Designing an antibody Fv against a nuclear transport factor 2 family protein

A lysine stands out from a loop of the target, a nuclear transport factor 2 family protein from Bacteroidota, with a tyrosine and a leucine following it in the chain. Our starting antibody Fv meets this lysine with two light-chain aspartates. All structures and binding effects here are computed, not measured.

Target: MKQIKQTIEAFVKGGDTNDKELLDKVVHPAYQNIQDGFFKEKGIYVISKTEYLDLVDKKTFGGSPRTIHYESLEQMGNIAIAKVVLESKYLKFFSTIVSVFESDRWLVISNIPIVEIKEPIA

Starting Fv: VH: EVQLVQSGAEVKKPGESLKISCKGSGYIFTGGFIGWVRQMPGKGLEWMGIIVPYFDTTRYSPSFQGQVTISADKSITTAYLQWSSLKASDTAMYYCARQGLIQNAGDPLLWGQGTLVTVSS VL: DIVMTQTPLSSPVTLGQPASISCRSSQSLDNKFGTSDLSWLQQRPGQPPRLLIYEASNRYSGVPDRFSGSGAGTDFTLKISRVEAEDVGVYYCMQDTQLPFTFGGGTKVEIK

Predicted structure:
């Protein structure tokens, strides 16, 4: 449980700080970011590890600090499923994050976010 | 490449109407908000208000509420600032500025080139 | 409204020397994400403003590393470690903690 949370938090921090090297260490080679829609554009978007790291490195994705709230974290042997709410200044993420235990470490293998824009209000 | 291109300079008389534009490109229009900023000759910057196309909402700074109308047309990725009746005191440079709201991070604040509005008899 | 007070109003500097600009807000700009909602903008003569620093200390992409921002709460500083001719212009702090967003009065940096 503690190691799983550390892996998930490193995954989130890697995006928030545009840290490709950190992401490379905690993201599984078969990683997929799977999401439905993109700013009201419909459709299923699948983003591989290589694509995600490139987007973060180029600052197309990431770069804003986020808070993490765990709604649940369940481990089934070498697989862990976390439902988290992440929040930045402008965005709120309802994410399912799947991690696997492989080669004596936990790696994030999937992220399934539902992303909402926060209205900027005084 | 994210770009904001504003409509050209305007020379108007008091009492005339005016609508100036800010066309965005290189980003998803509903993935950001656009604000309008006034700079009177020799003066600093003032936020006039913002429009959030994702929510179809507009928020005005108090001193500009009722003085101007901010709007957008999502189909052509364009924001507008308009006056129903210009005053000489509306003579200023007007900038649009855009803050992105993309997944995982916002884009940096980007500024248009400005539209000079001159209102004189 | 959050009042933003900048000092100095004018900062004449010798080429290659440092410049320091202060911004004070009437209330805290700190947010729950561990950063401050404070940006620094540069406006060169005849040009639109451009972003230099966001969240008090984060340098925007393409901004030279001679620009640095610091501070938290109500007190913020922009430093230019070695002023170059291209740095001439007016610098503004801006808060985006709450609407209406507000600017400092500006600091003119010029070469003496």
């Amino acid at each position: 449980m503690k190691q799983i949370k550390q892996t998930i938090e490193a995954f989130v921090k890697g995006g928030d700080t545009n840290d490709k090297e950190l992401l490379d260490k905690v993201v599984h080679p078969a990683y997929q970011n799977i999401q439905d829609g993109f700013f009201k554009e419909k459709g299923i978007y699948v983003i591989s590890k290589t694509e995600y790291l490139d987007l973060v490195d180029k600052k197309t994705f990431g770069g804003s600090p986020r808070t993490i709230h765990y709604e649940s974290l369940e481990q089934m042997g070498n697989i862990a499923i976390a439902k988290v709410v992440l929040e930045s200044k402008y965005l709120k993420f309802f994410s399912t994050i799947v991690s696997v235990f492989e080669s004596d470490r936990w790696l994030v293998i999937s992220n399934i976010p539902i992303v909402e824009i926060k209205e900027p209000i005084a | 490449e994210v770009q904001l291109v504003q409509s050209g300079a305007e020379v108007k008389k008091p009492g005339e109407s005016l609508k100036i534009s800010c066309k965005g490109s290189g980003y998803i229009f509903t993935g950001g908000f656009i604000g309008w900023v006034r700079q009177m000759p020799g003066k600093g910057l003032e936020w006039m208000g913002i429009i959030v196309p994702y929510f179809d909402t507009t928020r005005y700074s108090p001193s500009f509420q009722g003085q101007v109308t901010i709007s957008a047309d999502k189909s052509i990725t364009t924001a507008y600032l308009q006056w129903s009746s210009l005053k000489a005191s509306d003579t200023a440079m007007y900038y649009c500025a855009r803050q992105g709201l993309i997944q995982n991070a916002g884009d940096p604040l980007l500024w248009g080139q400005g539209t000079l509005v001159t209102v004189s008899s | 409204d959050i009042v933003m007070t900048q000092t100095p109003l004018s900062s004449p500097v010798t080429l290659g020397q440092p410049a320091s600009i202060s911004c004070r807000s009437s209330q805290s700009l700190d947010n729950k994400f561990g950063t401050s909602d404070l940006s620094w903008l540069q406006q060169r003569p005849g040009q639109p403003p451009r972003l230099l620093i966001y969240e008090a200390s984060n340098r925007y992409s393409g901004v030279p590393d001679r620009f640095s921002g610091s501070g938290a709460g109500t007190d913020f500083t922009l430093k230019i470690s070695r002023v170059e001719a291209e740095d001439v212009g007016v610098y503004y702090c801006m808060q985006d903690t709450q609407l209406p967003f507000t600017f400092g009065g500006g600091t003119k940096v010029e070469i003496k």

Numbering runs sequentially along each chain. Antibody residues are marked heavy or light, and all others belong to the target. Each variant is made from the parent, the best design so far, and compared with it.

We begin in CDR-H3 with heavy Asn104Gly and Ala105Pro. The asparagine only grazes Gly62, Ser64 and Leu91, while the alanine rests on Gly63. Computed binding goes up, and both changes are kept. The proline reaches Lys59 as well as Gly63, and heavy Gln103 settles against Lys89 and Tyr90. A flexible glycine beside a rigid proline may help the loop fit, though neither is tested alone.

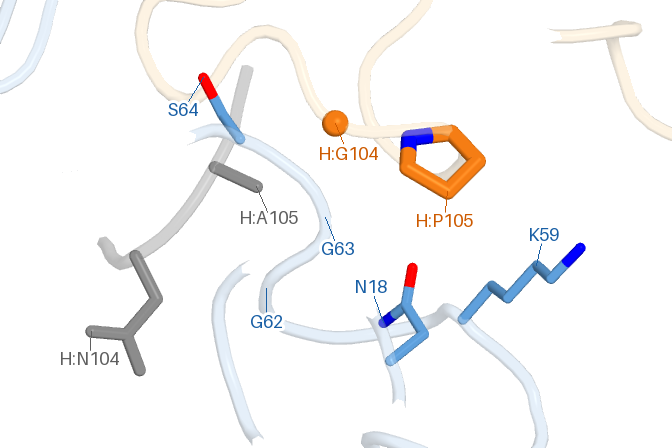
Heavy Asn104Gly and Ala105Pro near Lys59 and Gly63, with old side chains gray, new ones orange and target residues blue. The close-ups each come from a single predicted structure, whose polar contacts are dashed; the discussion ignores those that don't recur across predictions.

Heavy Leu101Val shortens a side chain that lies among Phe39, Tyr90, Leu91 and Ile117. This variant is predicted to bind far worse. Valine finds no lasting contact, the pose shifts, and heavy Gln103 loses its packing. The hydrophobic patch apparently needs the reach of leucine.

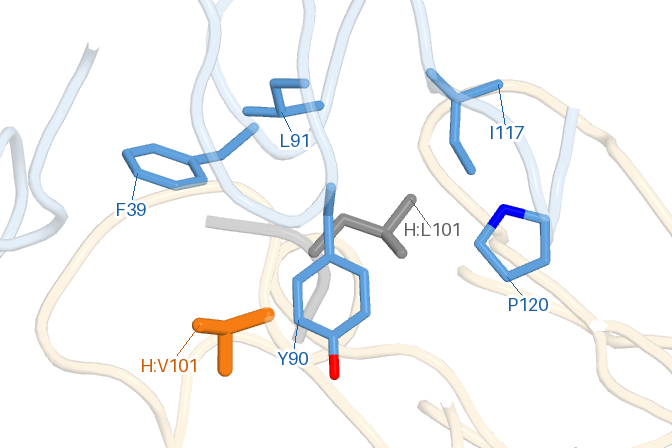
Heavy Leu101Val with Phe39, Tyr90, Leu91 and Ile117.

Heavy Gly100Asp adds a charged side chain where glycine just brushes Tyr90. Computed binding goes down. The aspartate gains no partner, and in the shifted pose heavy Phe33 leaves Tyr90 and heavy Leu101 leaves Leu91. An unpaired charge is probably costly beside these nonpolar contacts.

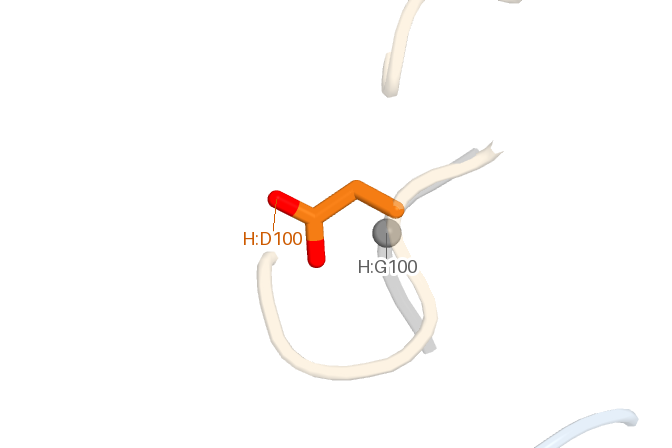
The site of heavy Gly100Asp, with no target residue near enough to draw.

Next come heavy Tyr54Leu and light Lys32Glu. The tyrosine touches Ile117, and the lysine forms a salt bridge with Glu87. Computed binding is essentially unchanged, so the parent stays. The leucine moves to Phe38, while the glutamate sits near the like charge of Glu87 but pairs with Lys118. Gains and losses may cancel.

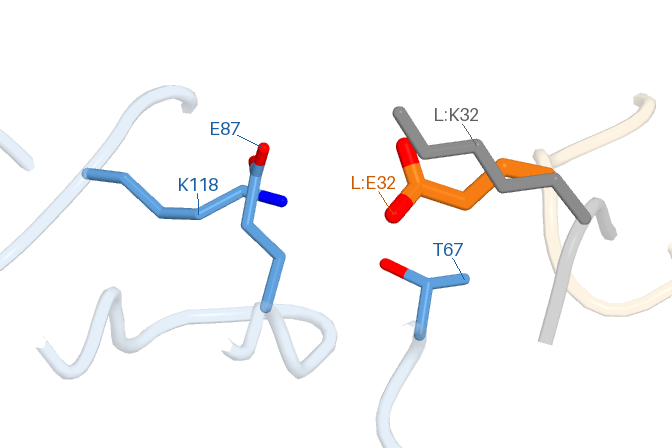
Light Lys32Glu with Thr67, Glu87 and Lys118.

Heavy Ile102Gln puts an amide in place of a side chain lying against Phe38. The change is predicted to strengthen binding and is carried forward. Glutamine hydrogen-bonds to the backbone of Thr60, and heavy Ile28 takes over contact with Phe38. The likely benefit is a new polar bond with that ring still covered.

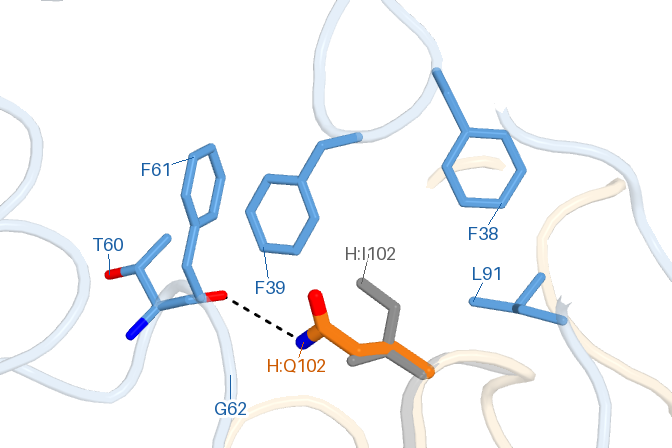
Heavy Ile102Gln with Phe38, Thr60 and Phe61.

Heavy Pro105Gly is paired with light Phe33Tyr. The proline contacts Lys59 and Gly63, and the phenylalanine spans Pro65, Thr67 and Glu87 through Lys89. Computed binding goes down sharply. The tyrosine bonds to Lys118 and the Ser88 backbone but leaves Pro65, the glycine hardly reaches Lys59, and heavy Gln102 loses its bond to Thr60. A looser CDR-H3 could be responsible, as could the added hydroxyl.

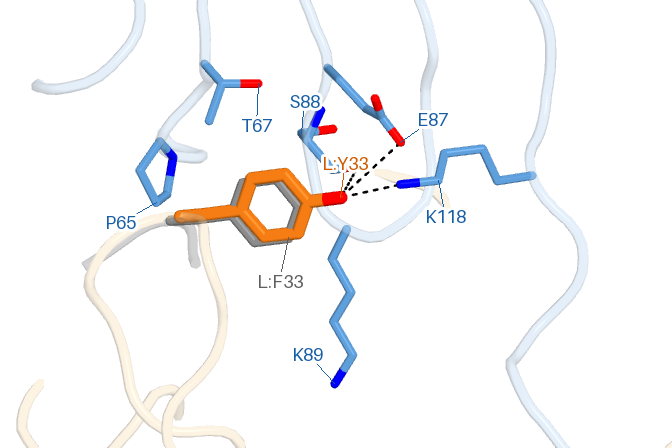
Light Phe33Tyr with Pro65, Ser88 and Lys118.

Heavy Tyr54Leu returns, now with heavy Arg59Ile. The old residues touch Ile117 and Ile121, respectively. The pair is predicted to weaken binding. Isoleucine retains Ile121, but the new leucine merely skims Phe39, and heavy Leu101 parts from Tyr90. Thinner packing is a plausible cause, although we cannot assign it to one change.

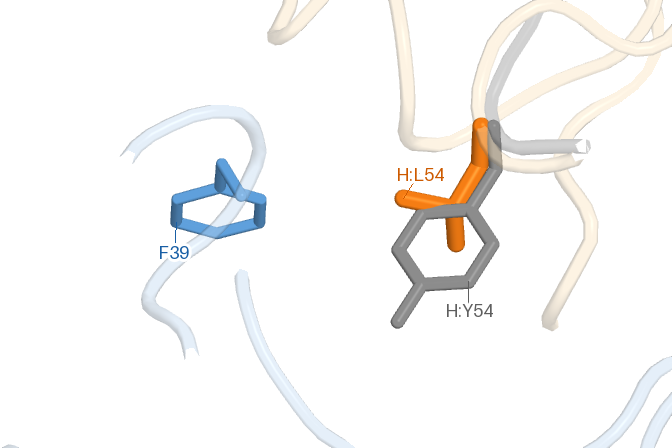
Heavy Tyr54Leu beside Phe39.

Light Asp37Gln neutralizes one of the two aspartates salt-bridged to Lys89. The variant is predicted to bind worse. Glutamine still touches the lysine and hydrogen-bonds to it, which suggests that a neutral partner cannot replace the charge.

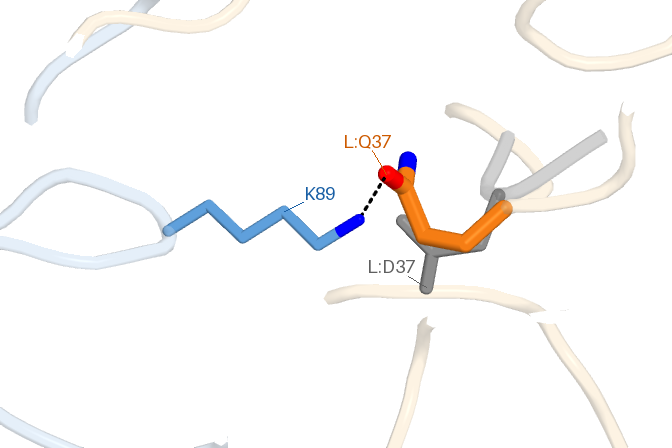
Light Asp37Gln beside Lys89.

Light Asp96Leu replaces the other aspartate, which holds Lys89 by both a salt bridge and a backbone hydrogen bond. Computed binding goes down. The backbone bond survives, so the missing salt bridge is the likely cost.

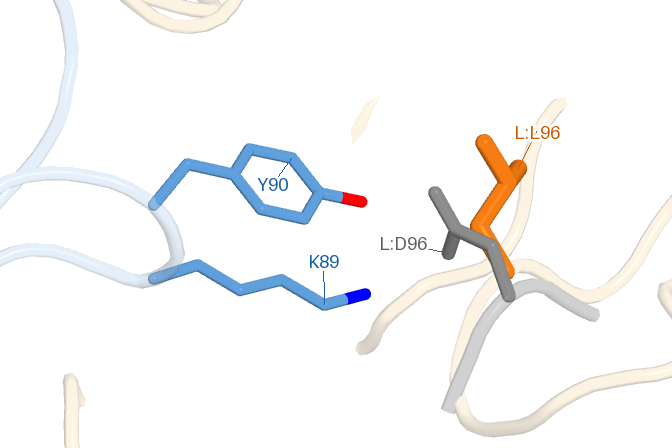
Light Asp96Leu with Lys89 and Tyr90.

Heavy Phe33Gly removes a CDR-H1 ring that lies against Tyr90 and Pro120. This is predicted to weaken binding greatly. Glycine makes no stable contact and the antibody shifts on the target, so the ring probably helps fix the pose.

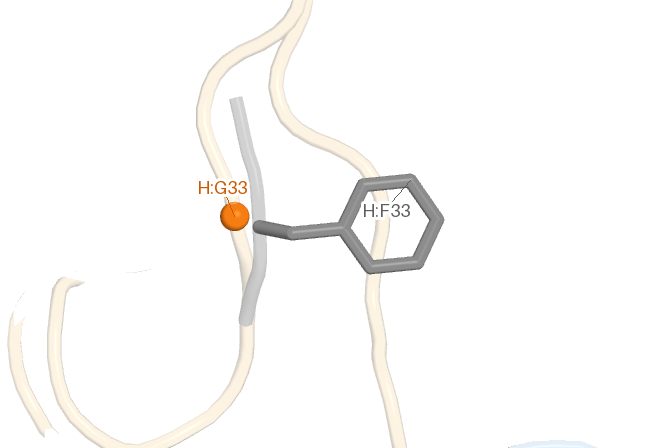
The site of heavy Phe33Gly, with no target residue near enough to draw.

Consider heavy Thr57His with light Asp96Tyr. The threonine grazes Glu119, and the aspartate pairs with Lys89. This variant is predicted to bind much worse. Its placement is too uncertain for us to read new contacts. Losing the aspartate's charge probably contributes, and either ring might add crowding.

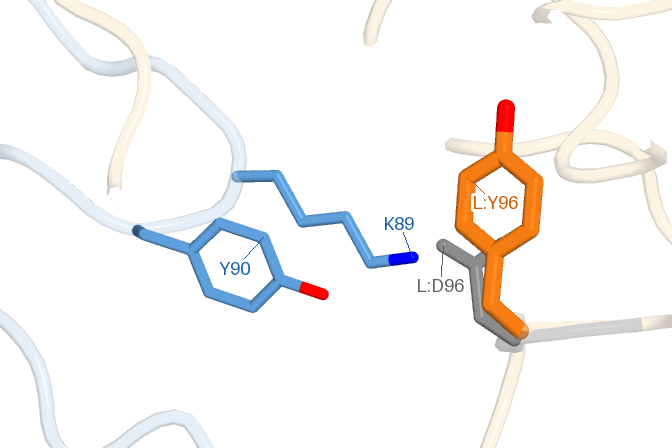
Light Asp96Tyr laid onto the parent's pose, beside Lys89 and Tyr90.

Heavy Ile28Asn and Gln103Tyr alter an isoleucine on Phe38 and Phe39 and a glutamine on Lys89 and Tyr90. Computed binding goes down steeply. Asparagine keeps only Phe39, tyrosine keeps only Tyr90, and the bond from heavy Gln102 to Thr60 disappears. Poorer cover for the phenylalanines and a disturbed CDR-H3 may both matter.

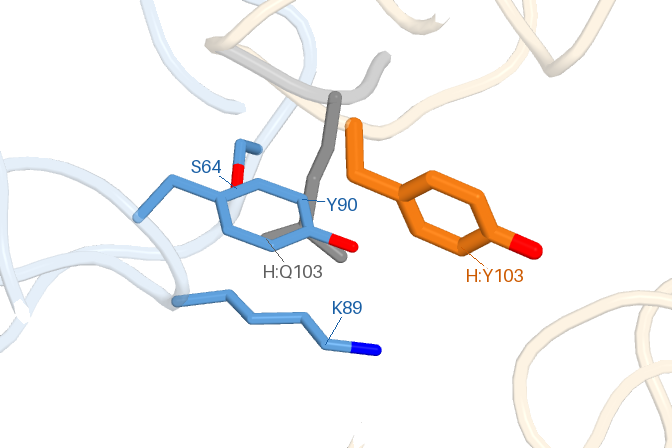
Heavy Gln103Tyr with Ser64, Lys89 and Tyr90.

Heavy Thr57Val and Gly100Ser change residues in faint contact with Glu119 and Tyr90, respectively. Together they are predicted to strengthen binding, and this variant becomes the parent. The pose shifts: valine meets Ile117, heavy Phe55 gains Leu91, and heavy Tyr54 trades Ile117 for Lys42 and a bond to the Phe38 backbone. Serine still only brushes Tyr90. A better seated CDR-H2 may explain the gain, but either change could drive it.

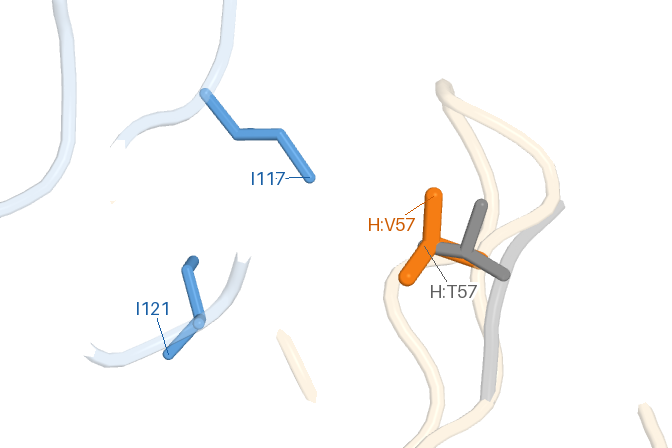
Heavy Thr57Val with Ile117 and Ile121.

Heavy Phe55Tyr adds a hydroxyl to the ring now lying on Leu91, Val115, Glu116 and Ile117. The variant is predicted to bind worse. Tyrosine stays on Ile117 and bonds to its backbone, but gives up the others. This mostly nonpolar surface seems to suit the plain ring.

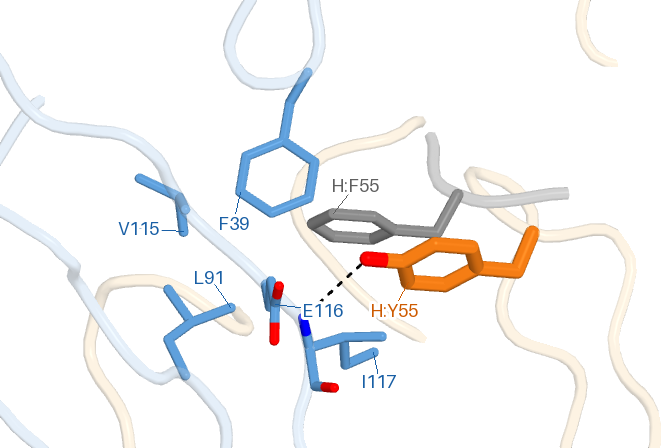
Heavy Phe55Tyr with Leu91, Val115, Glu116 and Ile117.

Heavy Gly31Met, Gln99Met, Gly106Asp and Pro108Ile arrive together. Heavy Gly31 skims Phe39, heavy Gln99 touches Tyr90, and the other two have no consistent contact. Computed binding goes up, and all four are kept. Heavy Met31 nestles among Phe38, Phe39 and Phe61, heavy Asp106 just reaches Lys59, and heavy Met99 and Ile108 find no steady partner. Meanwhile heavy Gln102 exchanges a bond to the Gly62 backbone for one to that of Ser64. Flexible methionine filling an aromatic cluster is an attractive explanation, but no variant isolates it.

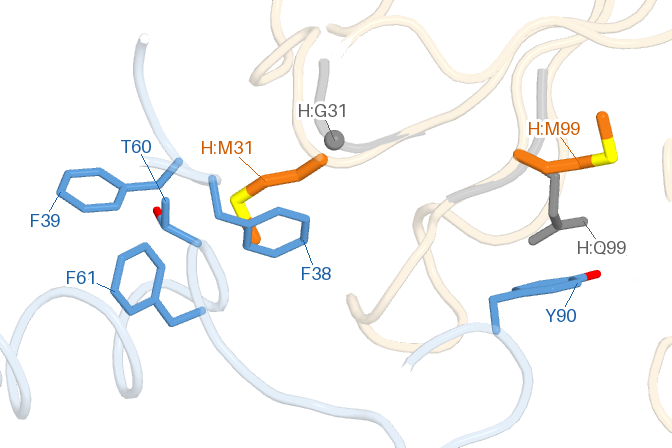
Heavy Gly31Met and Gln99Met with Phe38, Phe39, Phe61 and Tyr90.

Now take heavy Gln102His and Gly104Lys. The glutamine hydrogen-bonds to Ser64 and Ser88 and leans on Phe93, while the glycine lightly touches Gly62 through Ser64. The pair is predicted to weaken binding. Histidine contacts Gly62, Ser64, Arg66 and Phe93 without those bonds, and the lysine lies against Lys59. Lost hydrogen bonds and neighboring positive charges are both possible costs.

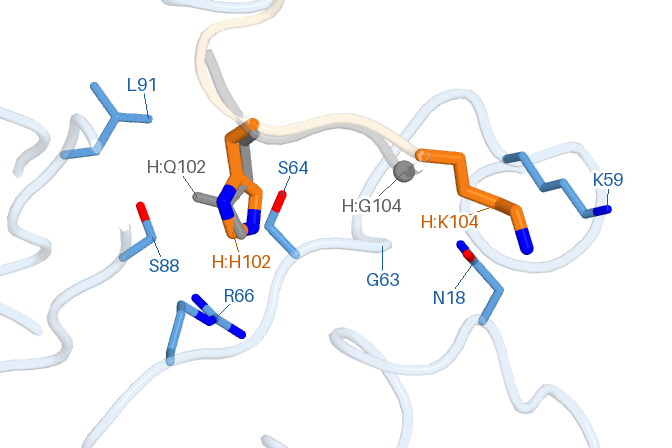
Heavy Gln102His and Gly104Lys with Lys59, Ser64, Arg66 and Ser88.

The best design overall is therefore the parent of that last variant, predicted to bind far better than the start. It carries heavy Gly31Met, Thr57Val, Gln99Met, Gly100Ser, Ile102Gln, Asn104Gly, Ala105Pro, Gly106Asp and Pro108Ile, with the light chain unchanged.

Final Fv: VH: EVQLVQSGAEVKKPGESLKISCKGSGYIFTMGFIGWVRQMPGKGLEWMGIIVPYFDVTRYSPSFQGQVTISADKSITTAYLQWSSLKASDTAMYYCARMSLQQGPDDILLWGQGTLVTVSS VL: DIVMTQTPLSSPVTLGQPASISCRSSQSLDNKFGTSDLSWLQQRPGQPPRLLIYEASNRYSGVPDRFSGSGAGTDFTLKISRVEAEDVGVYYCMQDTQLPFTFGGGTKVEIK

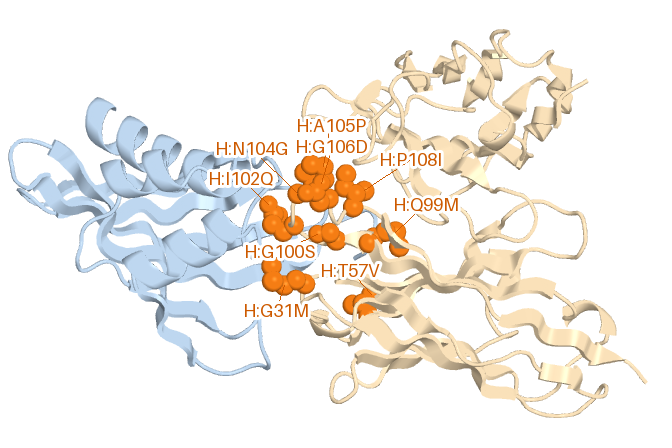
The final complex, with the target pale blue, the antibody pale orange and side chains that differ from the start as orange spheres.

For this target, the predictions favor two negative charges at Lys89, from light Asp37 and Asp96, alongside broad hydrophobic packing. That packing calls for a ring at heavy 33 against Tyr90, leucine at heavy 101 reaching Leu91, and phenylalanine at heavy 55 over Val115 and Ile117. Heavy 102 is best served by glutamine, which can bond to the loop running from Thr60 to Ser64. Less certainly, because they were changed in combination, the predictions favor heavy Ile28 and Met31 at the phenylalanine cluster, heavy Val57 on Ile117, heavy Gly104 and Pro105 in CDR-H3, and light Phe33 on Pro65.

They argue against shrinking the hydrophobic anchors, neutralizing either aspartate at Lys89, placing aspartate at heavy 100, or adding a hydroxyl that gains a hydrogen bond at the expense of packing.